The target was a bacterial DUF3791 domain-containing protein, possibly just one domain of it: MNMNEQQQILFMQIRILRMASERFNLSLKETAQLFKKCDALKYIRECFGIFHVEGDEAVFDDIKDYLKIKGAAV

The starting binder was a nanobody of 119 residues: QWQLVESGGGLVQAGGSLRLSCTASGFSVSTYAMGWYRQTAGNEREWVAFIGFGGRTYYADSVKGRFTISRDNAKNTVYLQMNSLKPEDTAVYYCAAHAFPLSSTGPYWGQGTPVTVSS

Structure prediction before any mutation:
């Protein structure tokens, strides 16, 4: 994984985190704590090759389902 | 203890079909996002198909319309239905479980099943 790809992964993680904060009506801090608890950033990293061609709405929908499976009330 | 076992690979004529199976032991396929990948000699594994936590399916452009991923929770099995096969689909096909808690460096991989498509 090159440095440019690491930056792209980080940017996707941030974009999805901000979307989740808005959609769940949680602060960024609360949303980050939820993502950490459920290990959502690792999931986004693993699936970046898949997610980066699908657009942020599709990714967010999958992350919402992921969080529900991991026990979040979202 | 945990296993992913792929099966269904083999030799097939161009234009033919195969169904690959990936059966999990020690964990449920319903609690992980599951994917199919393929690899040719000297190259990195290439993503082919993915089924997310909510059942949303995703496909690489090279296989859209020809391959279908599905999941049967009762059999703890993920399938890849491969239709209209081409010689360029020749590869070892791997099943993967994503966000696996005991794998800190990537998905949990099966052993692979070879597929050869003859012209």
């Amino acid at each position: 994984m090159n440095m440019n790809e690491q930056q792209q992964i980080l940017f996707m993680q941030i974009r999805i985190l901000r979307m989740a904060s808005e959609r769940f009506n949680l602060s960024l801090k609360e949303t980050a704590q939820l993502f950490k608890k459920c290990d959502a950033l690792k999931y986004i990293r693993e699936c970046f090759g898949i997610f980066h061609v699908e657009g942020d709405e599709a990714v967010f929908d999958d992350i919402k389902d992921y969080l529900k499976i991991k026990g979040a009330a979202v | 203890q945990w296993q992913l076992v792929e099966s269904g690979g083999g030799l097939v004529q161009a234009g033919g079909s195969l169904r690959l199976s990936c059966t999990a032991s020690g964990f449920s396929v319903s609690t992980y996002a599951m994917g199919w990948y393929r690899q040719t000699a000297g190259n990195e594994r290439e993503w082919v198909a993915f089924i997310g936590f909510g059942g949303r399916t995703y496909y690489a452009d090279s296989v859209k319309g020809r391959f279908t991923i599905s999941r049967d929770n009762a059999k703890n099995t993920v399938y890849l239905q491969m239709n209209s096969l081409k010689p360029e689909d020749t590869a070892v096909y791997y099943c993967a479980a994503h966000a696996f808690p005991l794998s800190s460096t990537g998905p949990y991989w099966g052993q692979g099943t070879p597929v050869t498509v003859s012209s």

The site was mostly helical. Target residues Y43, C47, I50, F51, Y66 and I69 offered a largely nonpolar surface, alongside acidic E46, E54, D61, D62 and D65 and basic K42 and K70. Numbering is sequential along each chain and follows no antibody scheme.

All structures and outcomes here were computed, and none was verified by measurement. Each mutant carried binder edits and was compared with the best design so far, called the reference.

## Mutant 1: position 53

Consider first F to K at position 53. It was predicted to hurt binding greatly. In CDR2, F53 had rested against target Y43, D65, Y66 and I69, and the mutant could not be placed reliably. Lysine probably made a poor substitute for a ring on this mostly nonpolar patch.

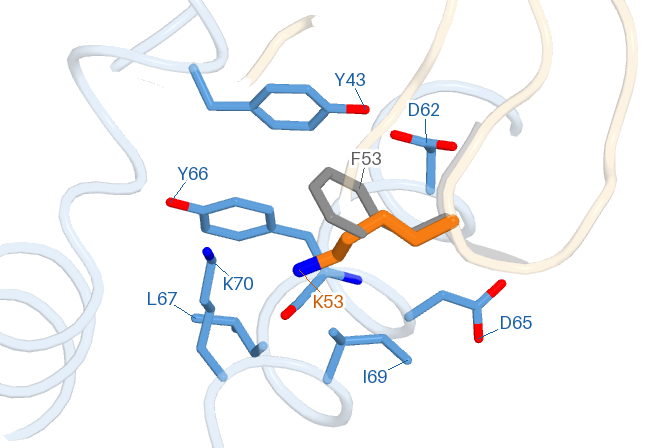
F to K at position 53, overlaid on the reference pose near target Y43, Y66 and I69, with the old side chain gray, the new one orange and target residues blue. Dashes in these pictures mark polar contacts in a single prediction; the text counts only contacts that most of the models share.

## Mutant 2: position 50

F to Y at position 50 likely disfavored complex formation. Binder F50 had touched target Y43, C47, I50 and F51. Tyrosine hydrogen-bonded to Y43 but lost F51, and binder H98 lost its hydrogen bond to target E46. The added hydroxyl may have fitted poorly among these hydrophobic neighbors.

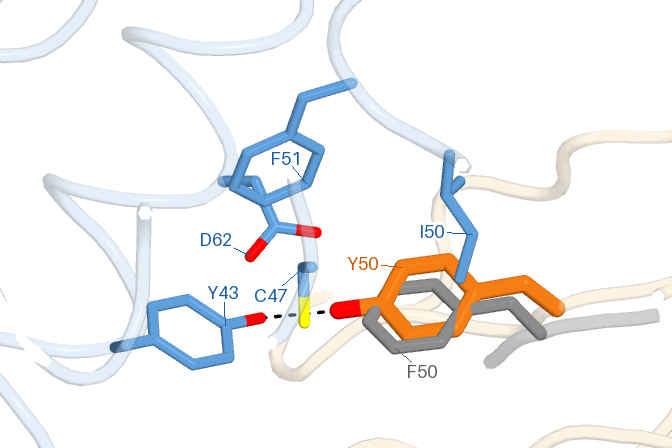
F to Y at position 50, beside target Y43, C47, I50 and F51.

## Mutant 3: positions 50 and 98

Next came F to I at position 50 and H to R at position 98. Predicted affinity worsened sharply, and no dependable complex emerged. Isoleucine removed a contacting ring, and arginine may have been too long for the space beside target E46 and C47, but neither edit was tested alone.

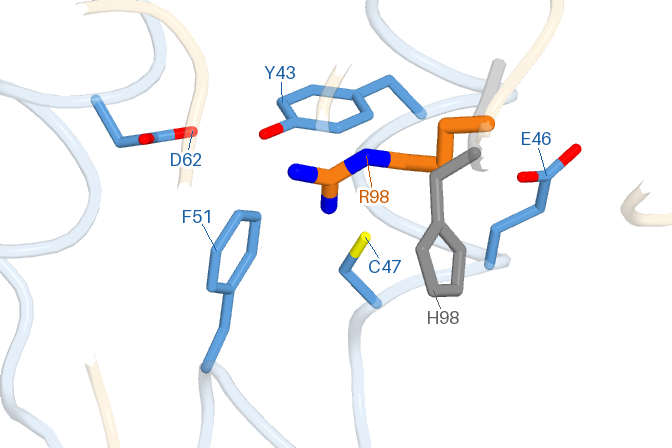
H to R at position 98, overlaid on the reference pose near target Y43, E46 and C47.

## Mutant 4: positions 52, 53 and 58

With G to Q at position 52, F to N at position 53 and Y to F at position 58, modelled binding worsened greatly. The binder's placement became uncertain. Crowding where G52 had grazed target Y43 and D62 was one possible cause, and loss of the binder's F53 ring another.

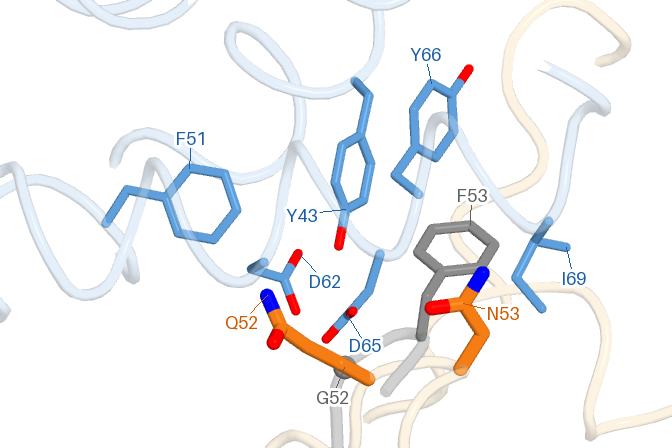
G to Q at position 52 and F to N at position 53, overlaid on the reference pose near target Y43, D62 and Y66.

## Mutant 5: positions 53 and 99

For F to Y at position 53 with A to F at position 99, predicted affinity went down. Binder Y53 kept most of the old packing. In CDR3, A99 had nestled against target Y43 and Y66, with a backbone hydrogen bond to E46, whereas F99 made no lasting contact. The space perhaps suited only a small residue.

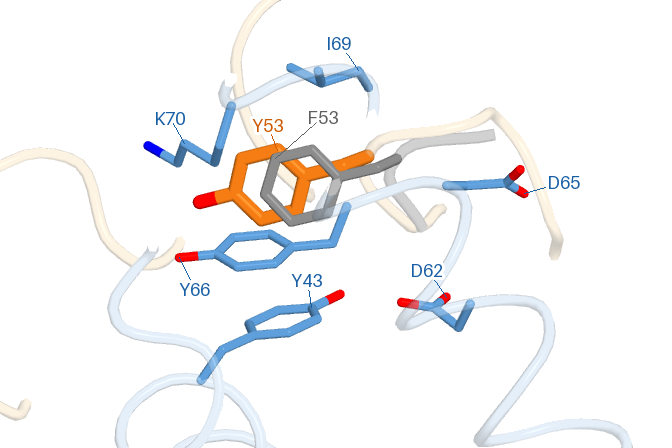
F to Y at position 53, beside target Y43, Y66 and I69.

## Mutant 6: positions 50 and 54

Now take F to Y at position 50 with G to Y at position 54. The pair was predicted to hurt binding badly, and gave no trustworthy placement. Binder Y50 alone had cost less, suggesting a further penalty for replacing G54, a flexible residue that had just brushed target D65.

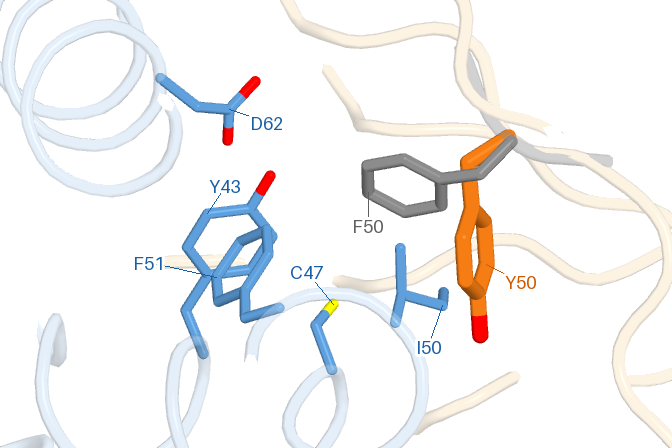
F to Y at position 50, overlaid on the reference pose near target Y43, C47 and I50.

## Mutant 7: positions 98 and 102

H to F at position 98 with L to Y at position 102 likely favored complex formation. Binder F98 traded a hydrogen bond to target E46 for packing across Y43, E46, C47 and I50, and binder R56 gained a salt bridge to target D65. Position 102 made no stable contact before or after, so broader nonpolar coverage by F98 was the likelier, though unproven, explanation. This mutant became the reference.

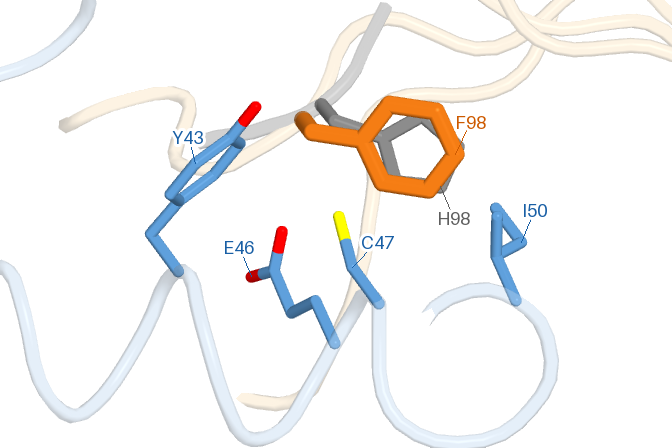
H to F at position 98, beside target Y43, E46, C47 and I50.

## Mutant 8: position 56

The next edit was R to Y at position 56. Computed affinity fell steeply, with no reliable complex. Binder R56 had hydrogen-bonded to the backbone of target D61 and paired with D65. This acidic stretch appeared to favor a positive charge, which tyrosine lacked.

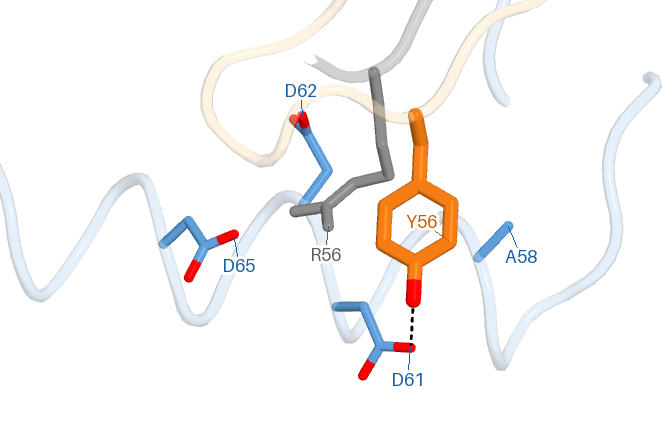
R to Y at position 56, near target D61, D62 and D65.

## Mutant 9: positions 31, 58 and 100

With T to N at position 31, Y to R at position 58 and F to S at position 100, predicted binding improved. Binder Y58 had leaned on target I50 and E54, whereas R58 formed salt bridges with target E54 and D62. Binder R56 also paired with that aspartate. Binder S100 kept the backbone hydrogen bond to target K42, while N31 lost the one to target K70. Charge pairing plausibly drove the gain, although no edit was isolated. All three entered the reference.

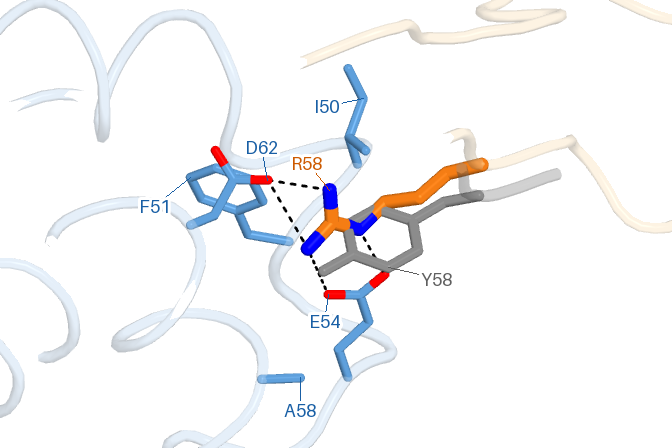
Y to R at position 58, beside target I50, E54 and D62.

## Mutant 10: position 107

For P to K at position 107, expected affinity went down. Lysine kept proline's contact with target E46 and added a hydrogen bond to its backbone, but binder A33, F98 and A99 all lost their packing on target Y43. The rigid proline may have helped hold CDR3 in shape.

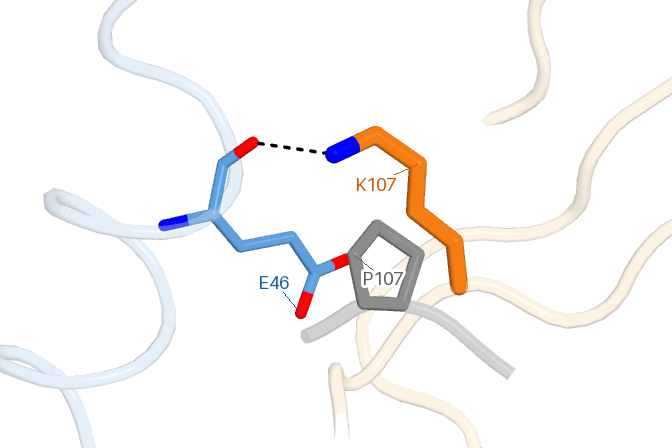
P to K at position 107, beside target E46.

## Mutant 11: positions 56 and 101

Consider R to M at position 56 with P to Q at position 101. Together they were predicted to hurt binding severely. Methionine merely touched target D62, where arginine had formed salt bridges with D62 and D65, and binder R58 lost its own bridge to D62. Position 101 lost a faint contact with target K42. As in mutant 8, the missing charge seemed important.

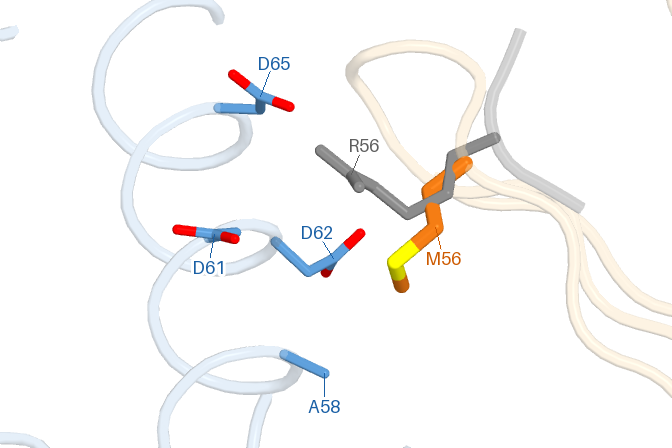
R to M at position 56, near target D61, D62 and D65.

## Mutant 12: positions 31, 99 and 104

N to D at position 31, A to P at position 99 and S to P at position 104 likely disfavored complex formation strongly. No convincing arrangement was found. Lacking an amide hydrogen, proline may have broken the backbone bond from binder position 99 to target E46, and the new prolines could also have distorted CDR3.

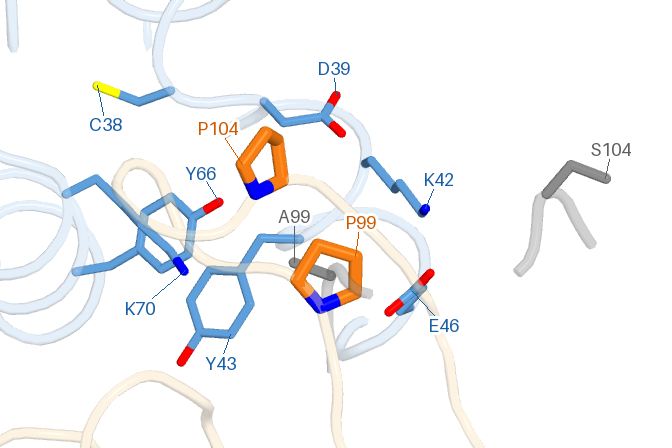
A to P at position 99 and S to P at position 104, overlaid on the reference pose near target K42, Y43 and E46.

## Mutant 13: position 104

Then came S to D at position 104. Predicted affinity improved. Neither residue touched the target consistently, so the contacts did not explain the gain. The edit was carried into the reference.

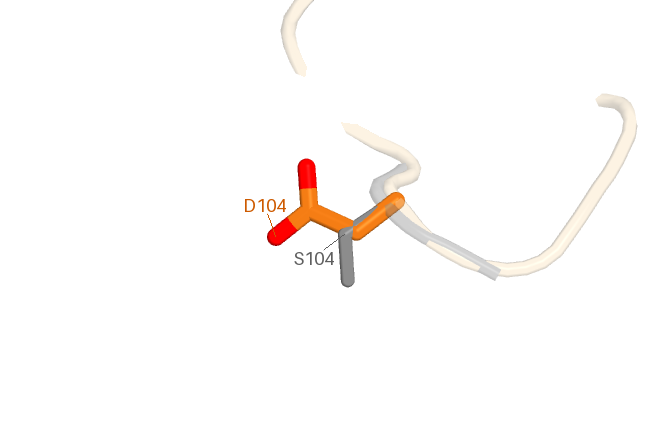
S to D at position 104, with no target residue close enough to draw.

## Mutant 14: positions 100 and 101

With S to K at position 100 and P to A at position 101, modelled binding worsened greatly. Both positions kept their contacts with target K42, so these gave no explanation. Repulsion between the lysines was one possibility, and a looser loop another.

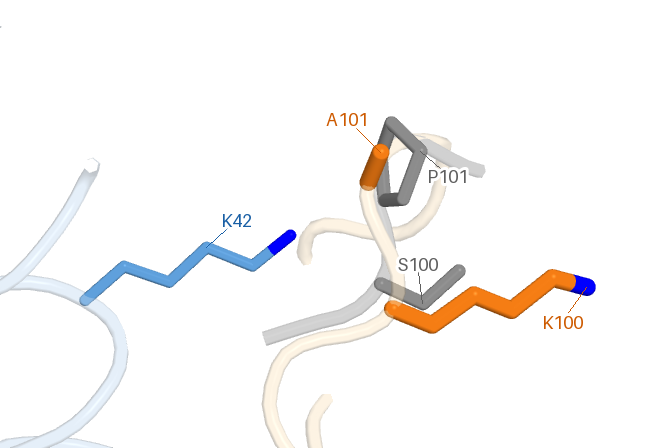
S to K at position 100 and P to A at position 101, beside target K42.

## Mutant 15: positions 53, 101 and 107

For F to L at position 53, P to N at position 101 and P to V at position 107, computed affinity dropped sharply. Binder L53 engaged target Y43 and Y66 but gave up D65 and I69, while N101 still only grazed target K42. Target E46 lost both its packing with binder position 107 and its hydrogen bond with binder A99. Removing the ring, the prolines or both could have been responsible.

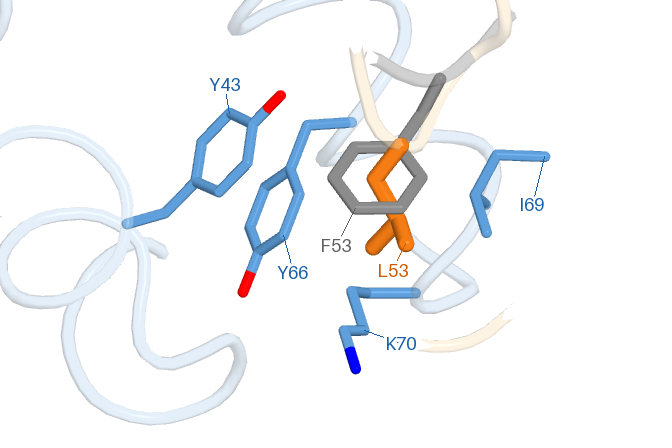
F to L at position 53 near target Y43, Y66 and I69, with the reference binder overlaid on the new pose.

## Mutant 16: positions 31, 57 and 99

Take N to D at position 31, T to L at position 57 and A to P at position 99. They were predicted to hurt binding greatly. The binder shifted, with P99 lying against target E46 and C47 without alanine's backbone bond. Binder D31 lacked the bond to target K70 that N31 made in this reference, and position 57 stayed out of contact. As in mutant 12, D31 and P99 came together, so their effects could not be separated.

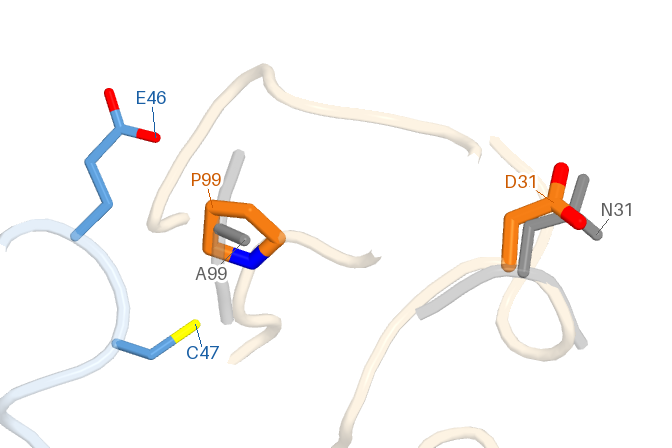
A to P at position 99 and N to D at position 31, with target E46 and C47 and the reference binder overlaid on the new pose.

## Mutant 17: positions 104 and 107

D to Y at position 104 with P to R at position 107 likely disfavored complex formation strongly. Binder Y104 gained a backbone hydrogen bond to target K42, and R107 replaced packing on target E46 with hydrogen bonds. However, binder A33 and F98 lost their packing on target Y43, echoing mutant 10. The new bonds apparently did not repay what was lost.

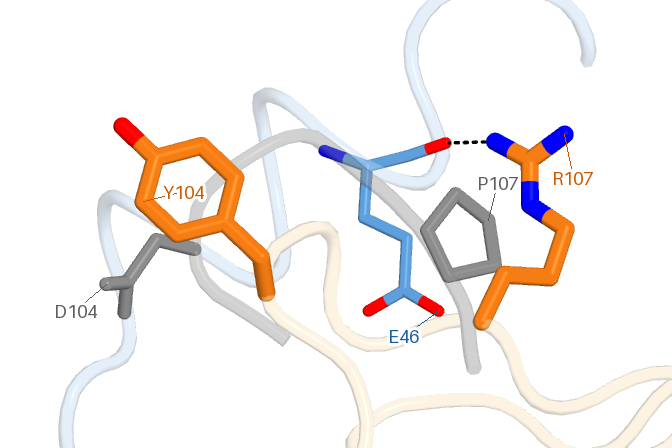
P to R at position 107 and D to Y at position 104, with target E46.

## What the predictions favored

Mutant 13 was the best design, with far better predicted binding than the start. It carried the new residues N31, R58, F98, S100, Y102 and D104.

Its sequence was: QWQLVESGGGLVQAGGSLRLSCTASGFSVSNYAMGWYRQTAGNEREWVAFIGFGGRTRYADSVKGRFTISRDNAKNTVYLQMNSLKPEDTAVYYCAAFASPYSDTGPYWGQGTPVTVSS

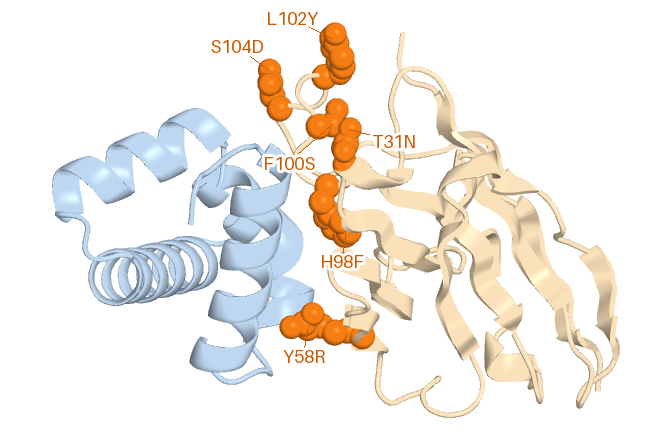
The final complex, with the target pale blue, the binder pale orange and side chains that differ from the start as orange spheres.

The predictions favored hydrophobic rings over the target's nonpolar surface: binder F98 against target Y43, C47 and I50, binder W47 and F50 against target I50, and binder F53 against target Y66 and I69. They also favored arginines at binder positions 56 and 58, facing target E54, D62 and D65. In CDR3, they preferred a small A99, backbone bonds to target K42 and E46, proline at 107 and, for unclear reasons, aspartate at 104.

The predictions argued against a hydroxyl at binder position 50, lysine at 53, an uncharged residue at 56, and hydrogen bonds gained at the expense of packing on target Y43. Less certainly, because the edits came in combinations, they also disfavored bulk at 52, 54 or 99, proline at 99, lysine at 100 and replacement of P101.